# A nanobody against the La-type domain of La-related protein 6

The target is the HTH La-type RNA-binding domain of human La-related protein 6: KPPDEELIKKLVDQIEFYFSDENLEKDAFLLKHVRRNKLGYVSVKLLTSFKKVKHLTRDWRTTAHALKYSVVLELNEDHRKVRRTTPVPLFP

The starting binder is a 122-residue nanobody: AVQLQASGGGFVQPGGSLRLSCAASGFTYGRYLVGWFRQAPGKEREFVSAIHMILGTKYYADSVKGRFTISRDNSKNTVYLQMNSLRAEDTATYYCAAIKREFSGGYEAEYWGQGTQVTVSS

Predicted starting complex, target first:
Amino acid sequence: KPPDEELIKKLVDQIEFYFSDENLEKDAFLLKHVRRNKLGYVSVKLLTSFKKVKHLTRDWRTTAHALKYSVVLELNEDHRKVRRTTPVPLFP
Amino acid sequence: AVQLQASGGGFVQPGGSLRLSCAASGFTYGRYLVGWFRQAPGKEREFVSAIHMILGTKYYADSVKGRFTISRDNSKNTVYLQMNSLRAEDTATYYCAAIKREFSGGYEAEYWGQGTQVTVSS
């Protein structure tokens, strides 16, 4: 059952912010997960557990559905993981 | 096939208004923004505005915020750019494009349409 457009937009906006250069520079926990593997994928289930995402939905499948609409993030084949379409820059 | 057909350009006095239209098809709306770049003679193409056709999220260059409004009509696969309070420096060829946004705040057009001329002059 697809979520409404308002919920999709809120989920996409919040998660795109998490992956922004500005946020990753200051969010060591998420940056560590981004760098944990060579492909840069982070679990959608993990992202759904974050406080601001959890307030929008507790279902990672809803989060994954919303992320299909991101122009800067991409899901993997089974939609369980997501990454930036462009590499994370090196931070000082 | 990707189609990005811009129209609505013209001549207008400073302070006037024009509305540009872009008929956009042939690509996945969820993966691209649809929007506008412009190029004045002797200058590089610059981003103007873009909209997410599904989510409705709108993006504007600082130079046009408050004066230009982007909108969409999904029943017609069309994006509109309402340009108000036009200035001489808005004179340019305006290009509709399918655009990827970058996290750094940049915009990259992957597909380009034909341009439409906007001339703001007394």
């Amino acid at each position: 059952k697809p979520p409404d457009e308002e919920l999709i937009k809120k989920l996409v906006d919040q998660i795109e912010f998490y992956f922004s250069d500005e946020n990753l520079e200051k969010d060591a926990f998420l940056l560590k997960h981004v760098r944990r593997n060579k492909l840069g994928y982070v679990s959608v289930k993990l992202l759904t557990s974050f406080k601001k995402v959890k307030h929008l939905t507790r279902d990672w499948r809803t989060t994954a559905h919303a992320l299909k609409y991101s122009v800067v993030l991409e899901l993997n084949e089974d939609h369980r993981k997501v990454r930036r379409t462009t590499p994370v820059p090196l931070f000082p | 096939a990707v189609q990005l057909q811009a129209s609505g350009g013209g001549f207008v006095q400073p302070g006037g208004s024009l509305r540009l239209s872009c008929a956009a098809s042939g690509f996945t709306y969820g993966r691209y923004l649809v929007g506008w770049f412009r190029q004045a003679p002797g200058k590089e193409r610059e981003f103007v505005s873009a909209i997410h056709m599904i989510l409705g999220t709108k993006y504007y260059a600082d130079s046009v915020k408050g004066r230009f409004t982007i909108s969409r009509d999904n029943s017609k696969n069309t994006v509109y750019l309402q340009m108000n309070s036009l200035r001489a420096e808005d004179t340019a060829t305006y290009y509709c494009a399918a655009i990827k946004r970058e996290f750094s705040g940049g915009y990259e057009a992957e597909y380009w349409g034909q341009g439409t001329q906007v001339t703001v002059s007394s």

The target site combines helix residues (E5, I8, K9, E16, F19, D21, K68, Y69), strand residues (L73, R84) and loop residues (S20, S70, V71, V72, T85, T86). Numbering is sequential along each chain, and all replacements are in the binder. The structures and outcomes are computed rather than measured, so read every effect on binding as a prediction.

## The CDR loops along target Y69 to L73

Binder Y32 grazes target V71, while binder F103 rests against target E16, F19, S20, V72, L73 and R84. Would you expect Y32M with F103L to destabilise the complex?

Yes, the complex is predicted to be destabilised, and no reliable pose emerges. Leucine may fill this patch less well than a phenyl ring, though Y32M could also contribute.

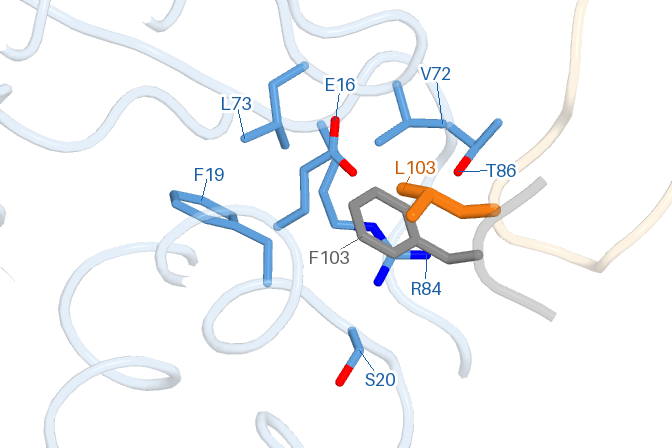
F103L, with the old side chain gray, the new one orange and target residues, including F19, V72 and L73, blue. In every panel, a dashed line is a polar contact in that particular model; the discussion ignores those that don't recur across predictions.

Binder I54 in CDR2 touches target Y69, and binder R101 in CDR3 touches target V72. How does I54Y with R101F look for binding?

Poor; predicted binding deteriorates, and the mutant's placement is uncertain. Either aromatic ring may be too bulky for its position.

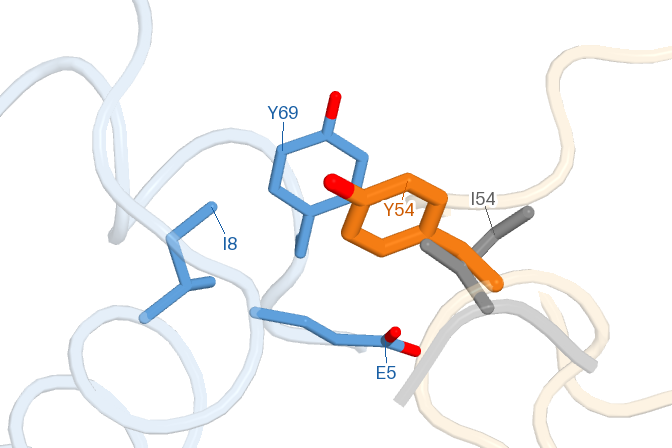
I54Y beside target E5, I8 and Y69.

In CDR1, binder G30 skims target K68 through V71, and binder R31 brushes target V71. Is G30I with R31K likely to harm binding?

No, it is predicted to be slightly beneficial, and this mutant becomes the running best. I30 lies against target Y69, while K31 hydrogen-bonds to the backbone of target K68, S70 and L73. Either the added nonpolar surface or those bonds could explain the gain.

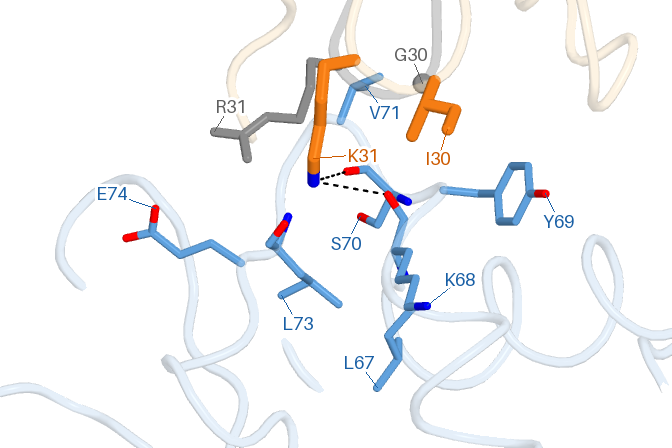
G30I and R31K near target K68, Y69, S70 and L73.

Binder K31 now bonds to that backbone, and binder F103 covers the patch around target F19. Does K31L with F103E disrupt association?

Yes, modelled association is severely disrupted, with no dependable pose. Leucine's side chain cannot donate hydrogen bonds, and glutamate would bring a charge to a partly hydrophobic patch near target E16. Both may matter.

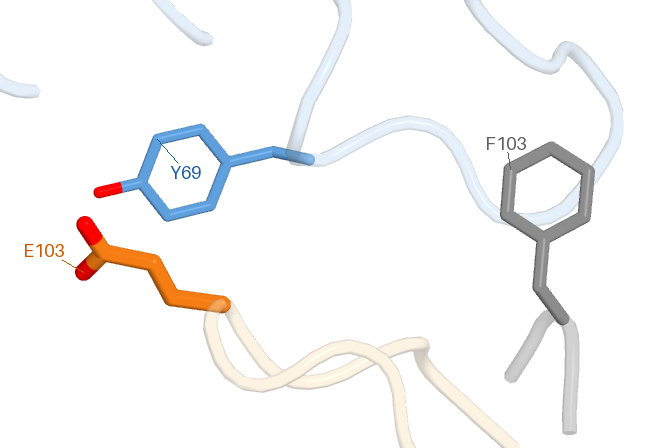
F103E with target Y69, the old binder laid onto the new pose.

Binder I30 and I54 both lean on target Y69. What happens to binding in the mutant with I30W and I54H?

It is predicted to go down. Both new rings touch target Y69, and W30 also reaches target K68. However, binder K31 loses its bond to target S70, and binder L55 leaves target I8 and K9. Accommodating the rings may shift their neighbours.

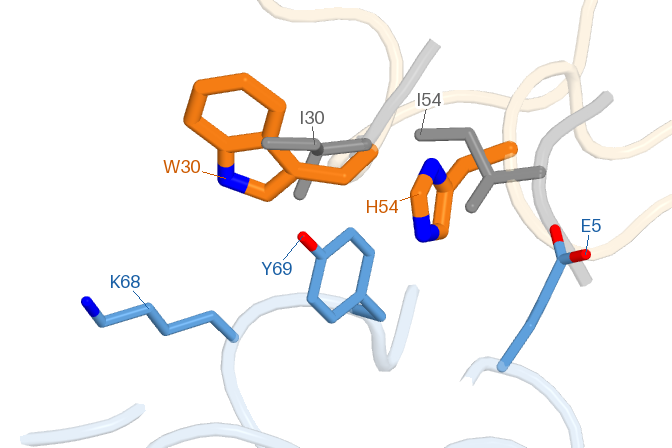
I30W and I54H with target E5, K68 and Y69.

## CDR3 and CDR1 around target V71 and V72

Binder R101 and F103 both touch target V72, with F103 extending to target F19 and L73. Would you expect R101W with F103Q to destabilise the complex?

Yes, predicted stability falls sharply, and no convincing pose is found. Polar glutamine is probably a poor substitute for the phenyl ring, and tryptophan may crowd the interface.

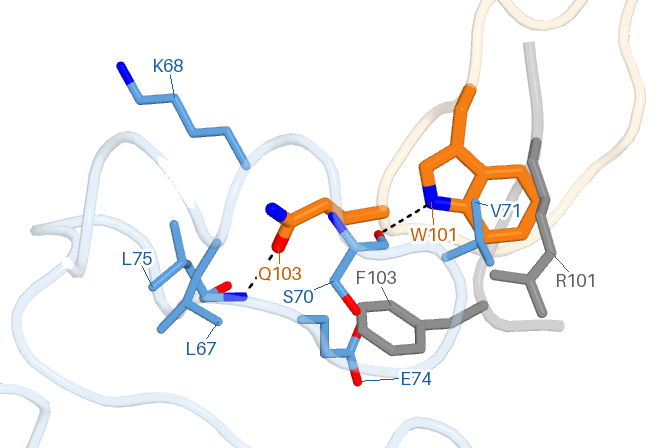
R101W and F103Q near target K68, S70, V71 and E74, the old binder laid onto the new pose.

Binder T28 has no lasting target contact, while binder R101 rests on target V72. How does T28D with R101P look for binding?

Very promising: predicted binding improves greatly, making this the running best. D28 makes no steady contact, but P101 fits against target V71 and V72. Hydrogen bonds appear between binder K100 and the target V71 backbone, the binder L55 backbone and target K9, and the backbones of binder F103 and target D21. Meanwhile, binder I30 loosens from target Y69, binder K31 loses its bond to target S70, and binder L55 leaves target V12.

Proline restricts the backbone and may hold CDR3 in a suitable shape, although its effect cannot be separated from that of T28D.

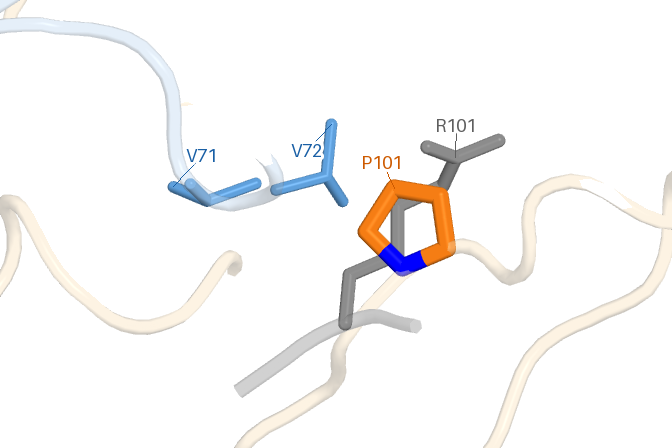
R101P against target V71 and V72.

Binder Y29 and K31 only brush target V71 in the running best. Is Y29F with K31R likely to harm binding?

Yes, it is predicted to be harmful. R31 hydrogen-bonds to the backbone of target S70 and L73, but F29 has no steady contact, and binder K100 loses its bond to target V71. The CDR1 bonds may come at the expense of CDR3's fit.

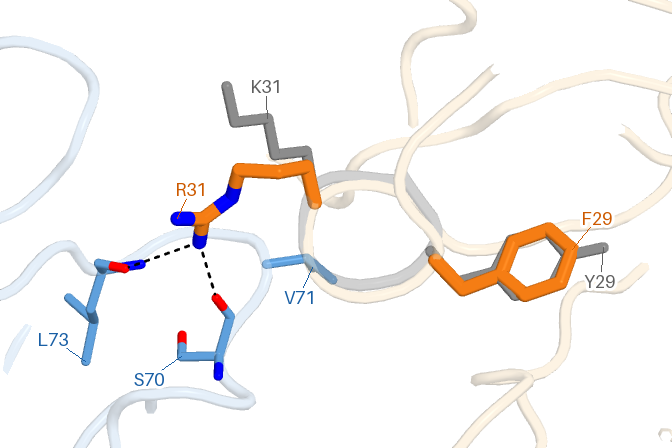
Y29F and K31R with target S70, V71 and L73.

## The loops facing target Y69, K9 and F19

Binder H52 hydrogen-bonds to the backbone of target Y69, and binder P101 sits on target V71 and V72. Does H52V with P101F disrupt association?

Yes, association is predicted to suffer badly, leaving no trustworthy pose. Valine's side chain cannot make histidine's bond, and phenylalanine lacks proline's rigidity. Either loss could be responsible.

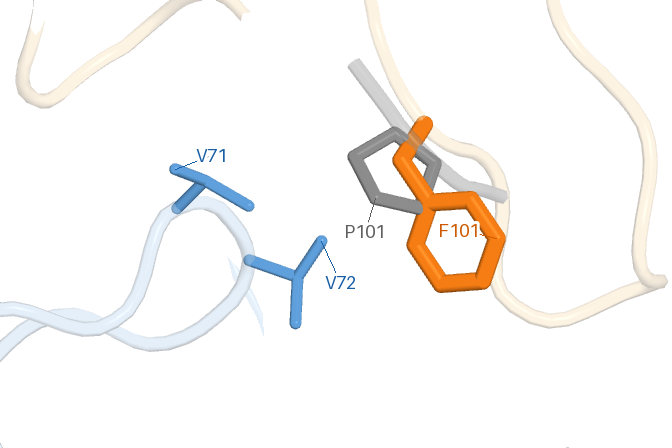
P101F beside target V71 and V72.

Binder Y32 grazes target V71. Binder L55 nestles among target I8, K9 and Y69, its backbone bonding to that lysine. What happens to binding with Y32I and L55Q?

It drops steeply in the prediction. I32 still grazes target V71, while Q55 touches target I8 and Y69 and bonds to the target E5 backbone, but gives up target K9. Binder I54 loses its contact with target Y69, and binder K100 its bond to target V71. This largely nonpolar spot plausibly prefers leucine, though Y32I may share the cost.

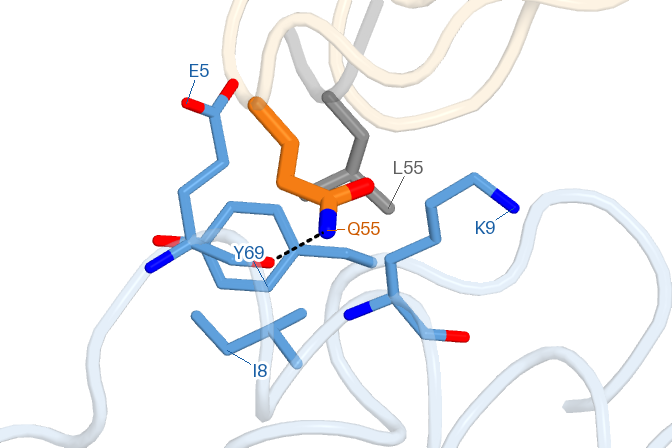
L55Q among target E5, I8, K9 and Y69.

Binder K31 lightly touches target V71, and binder F103 covers target F19, S20, V72, L73 and R84. Would you expect K31I with F103Y to destabilise the complex?

Yes, strong destabilisation is predicted, and the pose becomes uncertain. Tyrosine's hydroxyl may lack room or a bonding partner, but K31I cannot be ruled out.

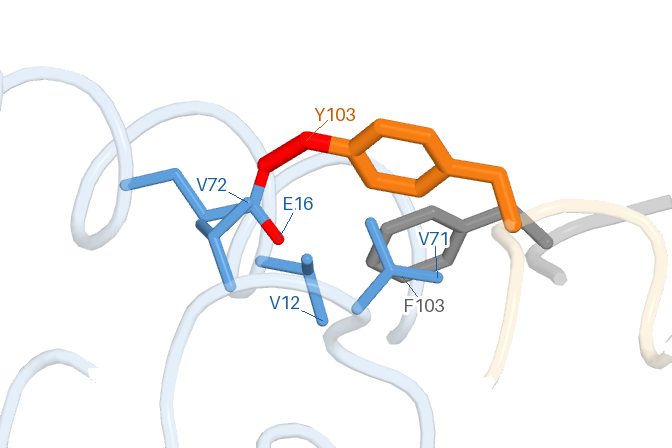
F103Y with target V12, E16, V71 and V72, the old binder laid onto the new pose.

Binder I30 skims target K68 through V71, and binder T57 brushes target K9 and D13. How does I30G with T57S look for binding?

Unfavorable; computed binding weakens. Both new residues make only glancing contact. Binder H52 settles against target Y69, binder F103 reaches target E16, and binder R72 forms a salt bridge with target E5. Yet binder L55 loses its hold on target K9, and binder F103 its backbone bond to target D21. Smaller residues may let the loops shift.

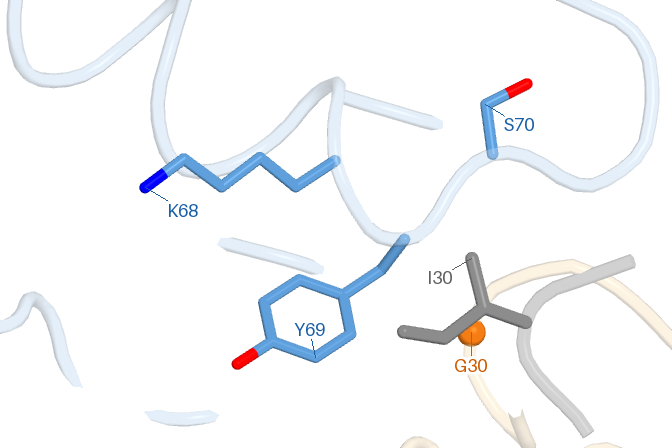
I30G near target K68, Y69 and S70.

## The flanks of CDR2 and CDR3

Binder K58 has no steady target contact, while the backbone of binder S104 hydrogen-bonds to target D21. Is K58T with S104D likely to harm binding?

Yes, the predicted effect is harmful. T58 makes no lasting contact, and D104 merely grazes target D21, without the bond. Repulsion between the aspartates is a plausible cause.

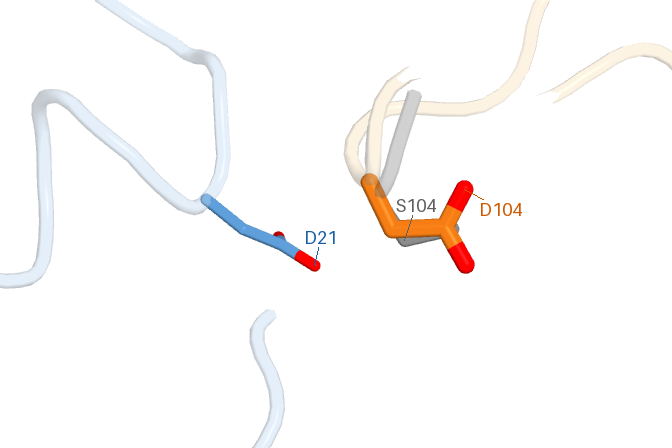
S104D beside target D21.

Binder K58 still lacks a regular partner on the target. Does K58T alone disrupt association?

No, modelled association is essentially unaffected, and the running best stays. T58 also lacks steady contact. This points to S104D as the damaging replacement in the previous mutant.

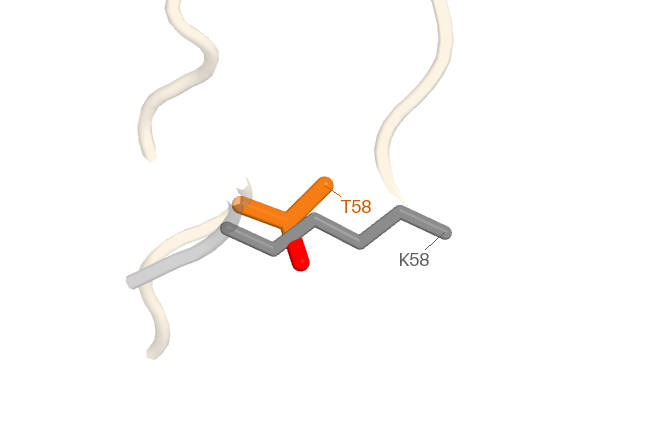
K58T, with no target residue close enough to draw.

Binder E102, between P101 and F103, makes no persistent target contact. What happens to binding in the E102T mutant?

It is predicted to go up, and the replacement is kept. T102 has no steady contact either, so contacts do not explain the gain. Removing a negative charge from a loop near target E16 and D21 might help.

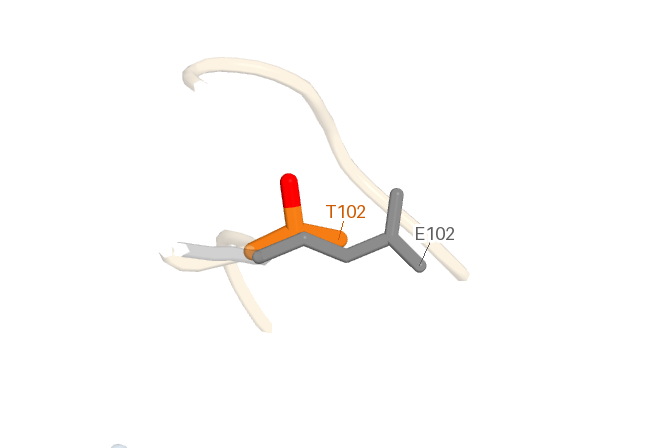
E102T, with no target residue near enough to show.

## The whole interface

The best design overall carries T28D, G30I, R31K, R101P and E102T: AVQLQASGGGFVQPGGSLRLSCAASGFDYIKYLVGWFRQAPGKEREFVSAIHMILGTKYYADSVKGRFTISRDNSKNTVYLQMNSLRAEDTATYYCAAIKPTFSGGYEAEYWGQGTQVTVSS

It is predicted to bind far better than the starting nanobody, with moderate confidence in its modelled interface.

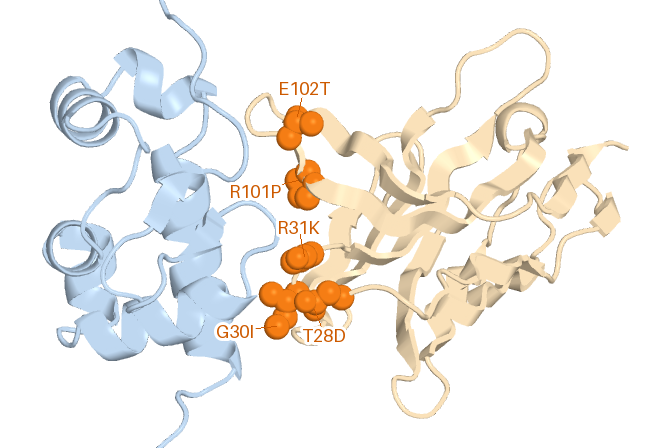
The final complex, with the target pale blue, the binder pale orange and side chains that differ from the start as orange spheres.

The predictions favor fitted nonpolar side chains supported by hydrogen bonds to the target backbone. In binder CDR3, that means F103 on the patch around target F19, V72 and L73, compact P101 on target V71 and V72, and K100 bonding to the target V71 backbone. Threonine is favored over glutamate at binder position 102. In the other loops, binder L33 covers target V71, binder H52 bonds to the target Y69 backbone, and aliphatic binder I54 and L55 meet that tyrosine, with L55 also reaching target I8 and K9.

The predictions argue against aspartate at binder position 104. Less certainly, because these replacements come only in pairs, they also disfavor replacing binder F103 or H52, placing aromatic rings at binder positions 30, 54 or 101, and making binder position 55 polar.